# Side-chain replacements in a minibinder for a Bacillus integrase

The target was a site-specific integrase from Bacillus, possibly a single domain of it.

Target sequence: MNNFQMNVESFLLHCDAKRLSRKTIRSYEQTLKLFASYLERELKVTDVDKVKPLHIRIYIKYLRRLHGMNHPERVRRIPVSAKRKLSEVIF

Starting binder sequence: MSVVEEAAEDLKEFGNGGFSPRFIILAYYNFLIKRSDDEFDEEAFEELLEALIDFVAESGGEEDKEFLKELFEELEELLDEEEDEE

The two are predicted to dock like this:
Amino acid sequence: MNNFQMNVESFLLHCDAKRLSRKTIRSYEQTLKLFASYLERELKVTDVDKVKPLHIRIYIKYLRRLHGMNHPERVRRIPVSAKRKLSEVIF
Amino acid sequence: MSVVEEAAEDLKEFGNGGFSPRFIILAYYNFLIKRSDDEFDEEAFEELLEALIDFVAESGGEEDKEFLKELFEELEELLDEEEDEE
Repeated sequence: MNNFQMNVESFLLHCDAKRLSRKTIRSYEQTLKLFASYLERELKVTDVDKVKPLHIRIYIKYLRRLHGMNHPERVRRIPVSAKRKLSEVIF
Repeated sequence: MSVVEEAAEDLKEFGNGGFSPRFIILAYYNFLIKRSDDEFDEEAFEELLEALIDFVAESGGEEDKEFLKELFEELEELLDEEEDEE
């Protein structure tokens, strides 16, 4: 089990200890385990600190191809309020 | 409570979980790409992002803040490409 996968398992334990709903825990488990597997197998990234924004872009394009034309993965637009808030915390 | 709402509430209380800010960003980005149902709770999504930014501001370094900024930029660029990909 690599560093990223260990963090995923620890995070799932956190969610269970906090008694988040089963729906939420299942959502995290499915998405994070698939992401971790892709990072290791295709991108050869196993450390959390080595994941870059480009890797996430590549992964999203992979999910689109995996799901095909029926239910393509969609990126949501970042709210203006969130972008402004981030700019404020950077400086 | 929706998954997005629950995630936002958990993140607001998260401060002492022992996870790096980098991992937390990565754990929550999936809300940007997952279609969970026909109705999307825009307010909960905005709250989630605000909580994430607060967490990174409080617990992260400059590199984590820059990572989040670059992530937002990459995703918006990808969104613009989606409009061209029919």

All structures were modelled, and every effect on binding is a prediction drawn from them rather than a measurement.

## Y28H

Y28H, in binder helix 2, was predicted to be helpful. The tyrosine had rested against target F11, whereas the smaller histidine lay against the target's own Y28 and hydrogen-bonded to it, a pairing that plausibly explained the gain. Binder Y29 also moved from target I56 to T31 and L32. This candidate became the template, the best design so far and the basis for further replacements.

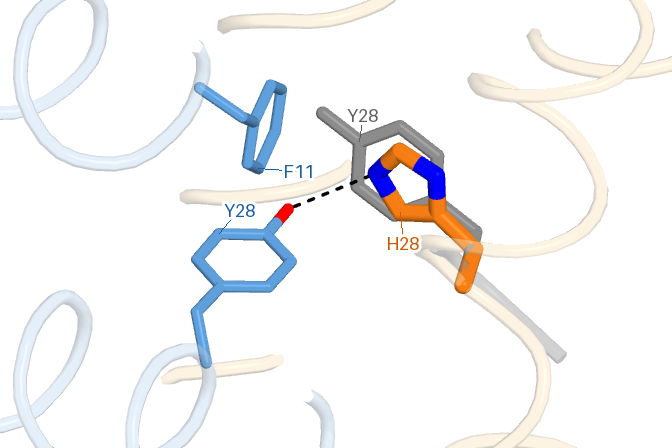
Y28H with target F11 and Y28, showing the old side chain in gray, the new one in orange and target residues in blue. In every panel, a dashed line is a polar contact in that particular model; the description keeps to bonds found in a majority of the models.

## V3N, L26F and D54Y

With V3N, L26F and D54Y, the modelled interface deteriorated sharply. In helix 1, N3 hydrogen-bonded to target T24, which valine had simply touched. In helix 2, F26 reached target F35 but lost F4. In helix 3, Y54 lay against target K85 and V89, giving up the aspartate's salt bridge to K85. Either added bulk or lost charge could have been responsible.

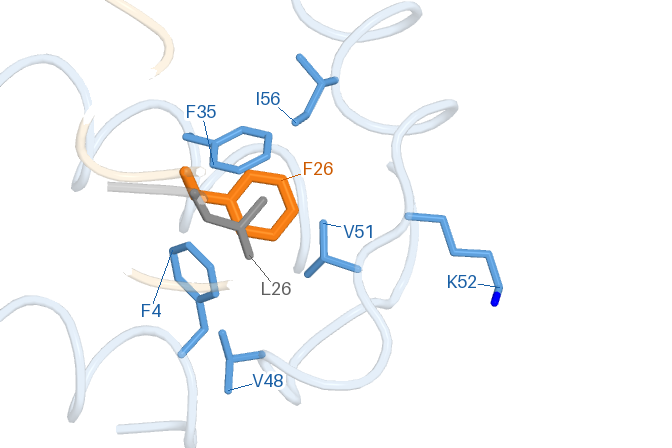
L26F with target F4, F35, V48, V51, K52 and I56.

## F40Y, L71Y and E74K

The candidate carrying F40Y, L71Y and E74K was a poorer predicted binder. Loop residue 40 still met target R76. In helix 4, Y71 kept target I56 but lost P53, and K74 could not form the glutamate's salt bridge to target R57. Placing a positive charge near that arginine may have been costly, although it was not tested alone.

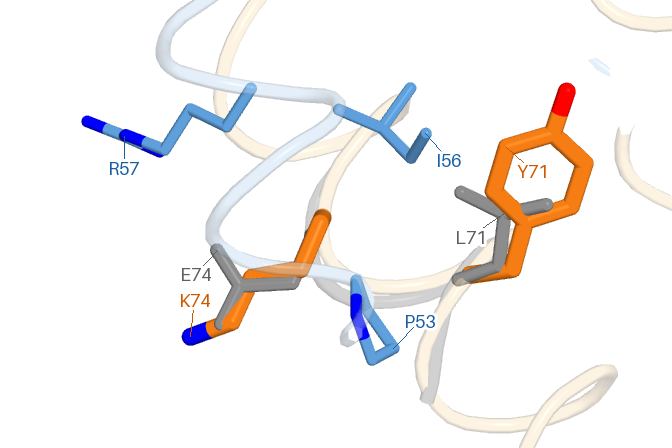
E74K and L71Y with target P53, I56 and R57.

## F72K

F72K was predicted to be harmless but brought no clear gain, so the template was kept. The helix 4 phenylalanine had contacted target I78 and L86. Lysine retained L86 and reached F91 as the binder settled into a different position. Its long aliphatic stem may have partly substituted for the ring.

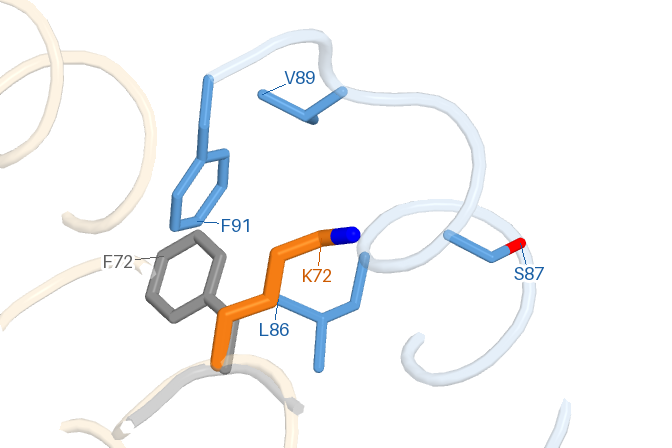
F72K with target L86, S87, V89 and F91, with the old binder overlaid on the new pose.

## E6L, A27I and E82R

Together, E6L, A27I and E82R were expected to hurt binding severely. In helix 1, E6 had hydrogen-bonded to target S21 and T24, but leucine retained only a contact with L20. I27 met target F11 and L32, as alanine had. In helix 4, R82 turned a salt bridge with target R64 into a close approach of like charges with R64 and R74. The lost hydrogen bonds and the repulsion were both plausible causes.

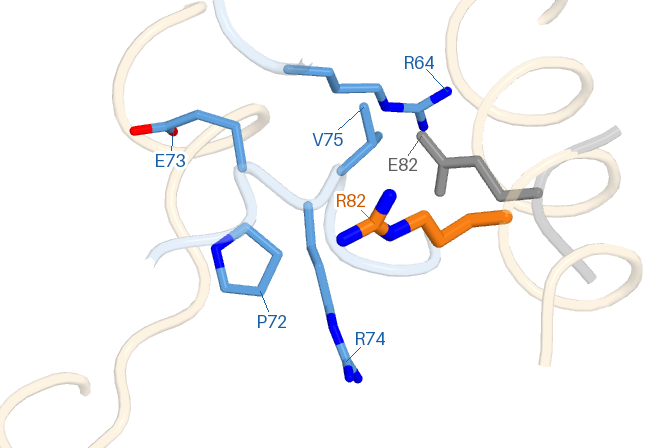
E82R with target R64, P72, E73, R74 and V75.

## K34L

K34L, in the loop after helix 2, was predicted to be harmful. The lysine had lain along target R74 and R76, with a backbone-to-backbone hydrogen bond to R74. Leucine instead contacted target L63, while binder R35 took up a backbone bond to R74. A hydrophobic residue here apparently changed how the two loops fitted together.

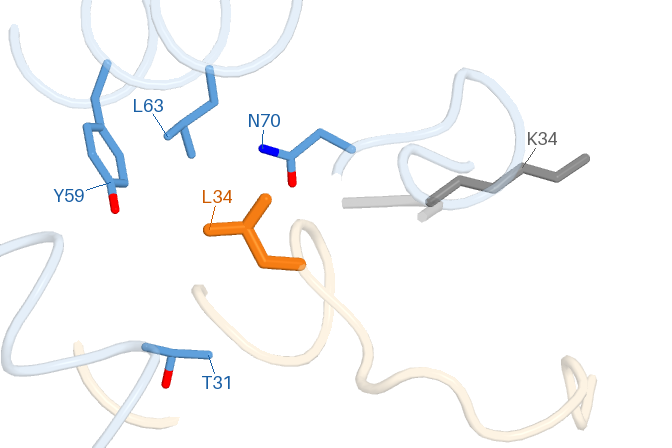
K34L with target T31, Y59, L63 and N70, with the old binder overlaid on the new pose.

## S2N, E77D and L79H

S2N, E77D and L79H left predicted binding essentially unchanged and were not retained. Binder residue 2 engaged the target in neither form. In helix 4, the shorter D77 lost the salt bridge to target R57, while H79 kept the leucine's contacts with target V75 and R77 and added hydrogen bonds to both. These changes may have offset each other, or each may have mattered little.

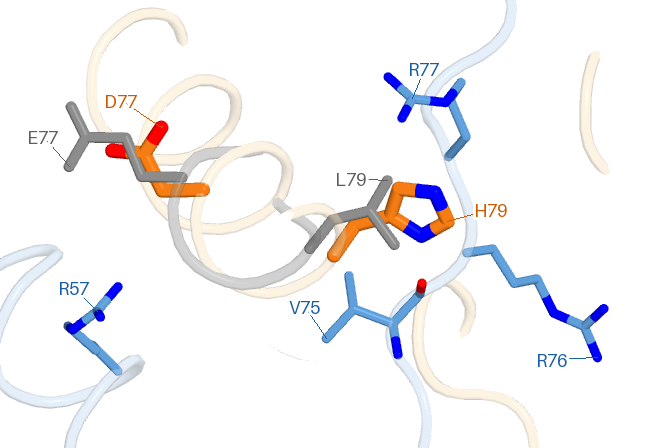
L79H and E77D with target R57, V75, R76 and R77.

## I33L, E74I and E82L

The combination of I33L, E74I and E82L was predicted to be neutral, and the template stood. Loop residue 33 kept target I60 and exchanged E73 for L63. I74 lost the salt bridge to target R57 but lay against P53, I56 and R57, while L82 gave up the bridge to target R64 and made only glancing contacts. Neither bridge seemed indispensable, perhaps because new hydrophobic contacts compensated.

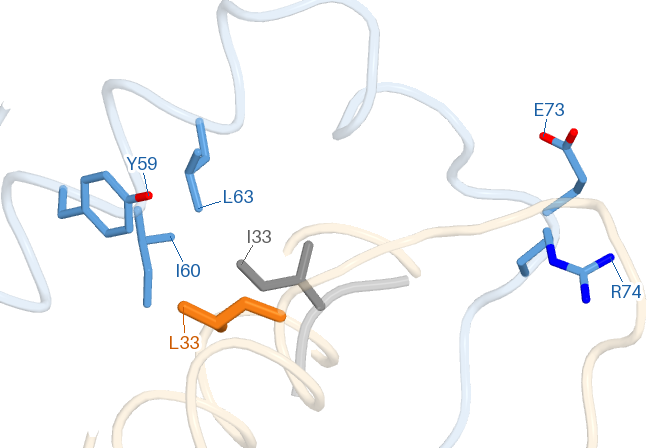
I33L with target Y59, I60, L63, E73 and R74.

## Y29F

Y29F was expected neither to help nor to hurt and was set aside. The helix 2 tyrosine had hydrogen-bonded to the backbone of target T31 and touched T31, L32, F35 and Y59. Phenylalanine kept F35 and Y59 and added I56, suggesting that the ring could serve here without its hydroxyl.

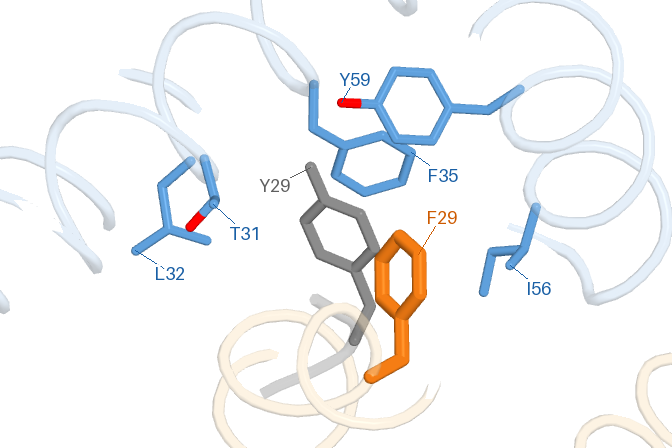
Y29F with target T31, L32, F35, I56 and Y59.

## V3H, R35N and E82W

The modelled interface held steady with V3H, R35N and E82W, which were not carried forward. H3 preserved the valine's contacts with target K23 and T24. Loop residue 35 traded a salt bridge with target E73 for a hydrogen bond to S27. W82 lay against target I60, R64 and V75, where its broad ring may have made up for the lost bridge to R64.

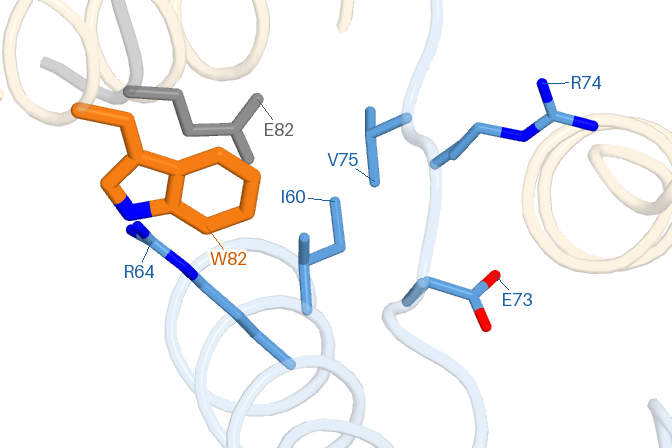
E82W with target I60, R64, E73, R74 and V75.

## I53Y, D54Y and F67G

I53Y, D54Y and F67G produced a far poorer predicted binder. In helix 3, I53 had nestled against target A82, K85, L86 and I90, but tyrosine only grazed I90. Y54 lost the salt bridge to target K85, and G67, in helix 4, lost the contacts with target K52 and P53. The binder also repositioned. The tyrosines may have fitted poorly, and glycine can weaken a helix, but these effects were not separable.

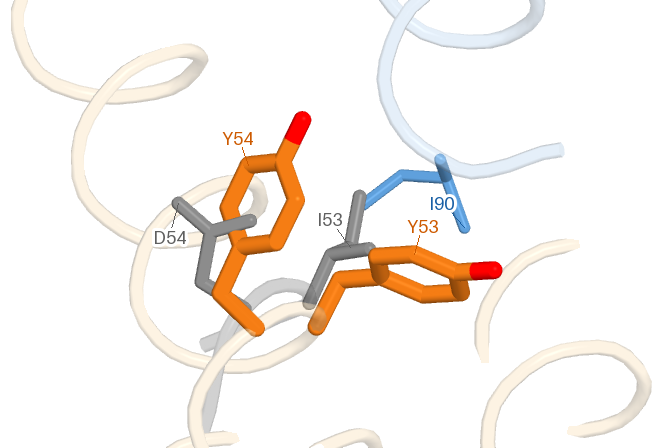
I53Y and D54Y with target I90, with the old binder overlaid on the new pose.

## F23D, L68I and E77Y

F23D, L68I and E77Y were predicted to be very harmful. In helix 2, F23 had occupied a largely hydrophobic patch formed by target F4, N7, V8, F11 and V48, whereas aspartate merely brushed N7 and V48. I68 largely withdrew from target L86, and Y77 touched target R57 without a salt bridge. Exchanging the ring at 23 for a small charged group was the likeliest cause, though it was not isolated.

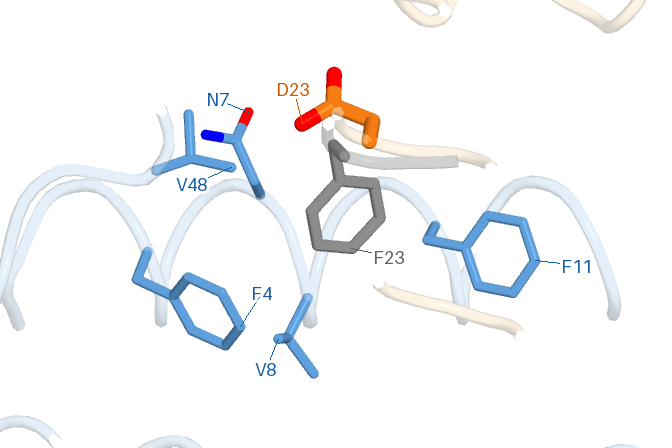
F23D with target F4, N7, V8, F11 and V48.

## L68R

The modelled interface deteriorated with L68R alone. The helix 4 leucine had rested against target L86, but arginine found no lasting partner and the binder shifted on the target. This nonpolar spot probably suited leucine better than a long, charged side chain.

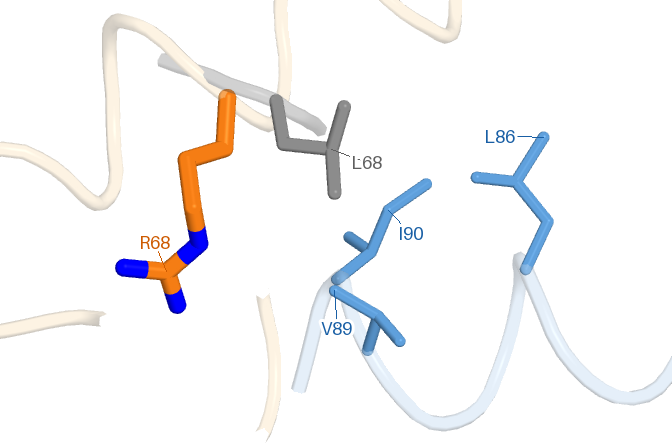
L68R with target L86, V89 and I90.

## I33L, F67L and E82L

The set I33L, F67L and E82L was expected to hurt binding. L33 kept target I60 but lost E73, L67 kept target P53 but lost K52, and L82 scarcely reached target R64. Because I33L and E82L had been tolerated alongside E74I, the decline may have reflected either the smaller side chain at 67 or the absence of compensation from I74.

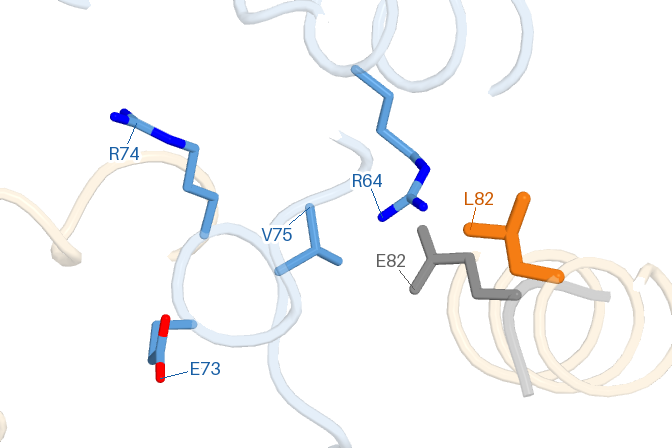
E82L with target R64, E73, R74 and V75.

## F23V, L26M and A27L

F23V, L26M and A27L, all in helix 2, gave a poorer predicted binder. V23 retained target N7 and V48 but lost F4, V8 and F11. M26 extended to target F35 and V48, and L27 reached target V8. The larger neighbours apparently did not make up for the missing ring, although they may have carried costs of their own.

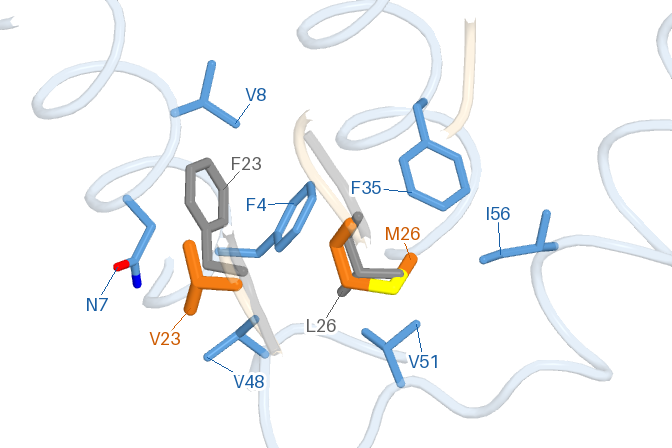
L26M and F23V with target F4, N7, V8, F35, V48, V51 and I56.

## R22K, N30Q and L79A

With R22K, N30Q and L79A, the modelled interface improved. In helix 2, K22 kept the arginine's contact with target V48 and added hydrogen bonds to the backbone of D49 and V51. The longer Q30 stayed against target T31 and hydrogen-bonded to S27. In helix 4, A79 retained target R77 but lost V75. The new hydrogen bonds offered a plausible explanation, though no single replacement could be credited. This candidate became the template.

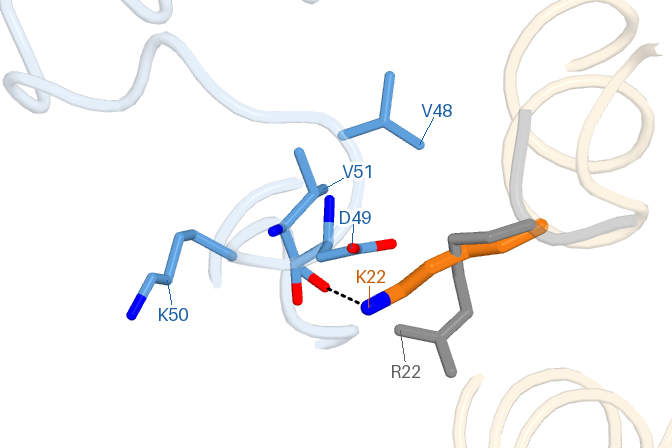
R22K with target V48, D49, K50 and V51.

## S36V

S36V was predicted to be harmless, with no advantage over the template, which was kept. The loop serine had hydrogen-bonded to target H71, whereas valine only skimmed P72. That bond therefore appeared to contribute little.

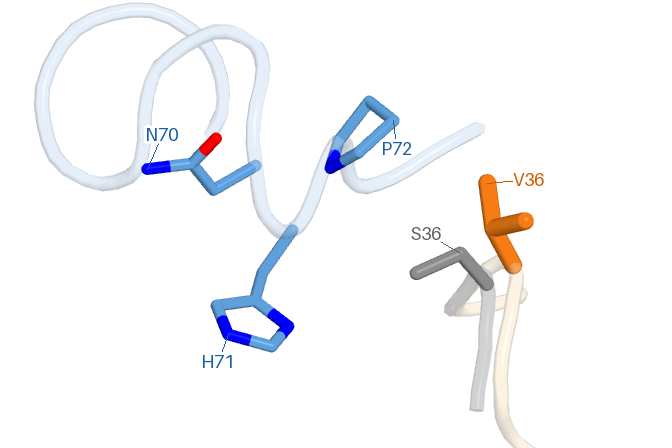
S36V with target N70, H71 and P72.

## G17A, S36V and K69E

G17A, S36V and K69E were predicted to be harmful in combination. Loop residue A17 came lightly against target H14, where glycine had made no lasting contact. V36 again traded target H71 for P72, and E69, in helix 4, met target L86 more fully than lysine had. Binder D10 lost its hydrogen bond to target H14, while E13 gained one. The neutral result for S36V alone pointed toward G17A or K69E, but the contacts gave no clear explanation.

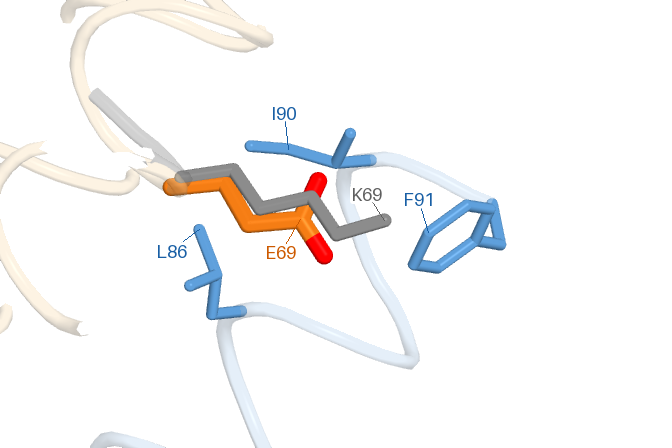
K69E with target L86, I90 and F91.

## The final design

The best design carried R22K, Y28H, N30Q and L79A. It was a far better predicted binder than the starting design, and its interface was modelled with confidence.

Final binder sequence: MSVVEEAAEDLKEFGNGGFSPKFIILAHYQFLIKRSDDEFDEEAFEELLEALIDFVAESGGEEDKEFLKELFEELEELADEEEDEE

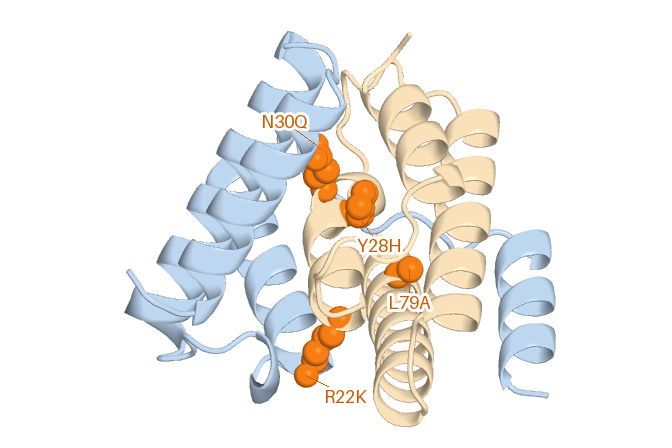
The whole final complex, with the target in pale blue, the binder in pale orange and the side chains that differ from the start as orange spheres.

## What the predictions favor

The predictions favored a hydrophobic core on binder helix 2, with a large ring at 23 against target F4, V8, F11 and V48, and either tyrosine or phenylalanine at 29 near target F35 and Y59. Around it, they favored hydrogen-bonding side chains: histidine at 28 for target Y28 and, as part of a joint change, lysine at 22 for the backbone of target D49 and V51 and glutamine at 30 for target S27.

Elsewhere, single replacements supported keeping binder L68 against target L86 and binder K34 along the target's arginine-rich loop. Evidence from combined replacements was less direct. It supported binder E6 for hydrogen bonds to target S21 and T24, I53 and D54 for the target helix bearing K85 and L86, and F67 for target K52 and P53. Binder positions 36 and 72 were more forgiving.

The predictions argued against shrinking or charging binder residue 23, placing arginine at 68 or leucine at 34, and introducing tyrosines at 53 and 54. Acidic residues on helix 4 complemented target R57, R64 and R77. Some could be exchanged for uncharged residues without a predicted loss, but both candidates that put a positive charge at 74 or 82 were poorer predicted binders.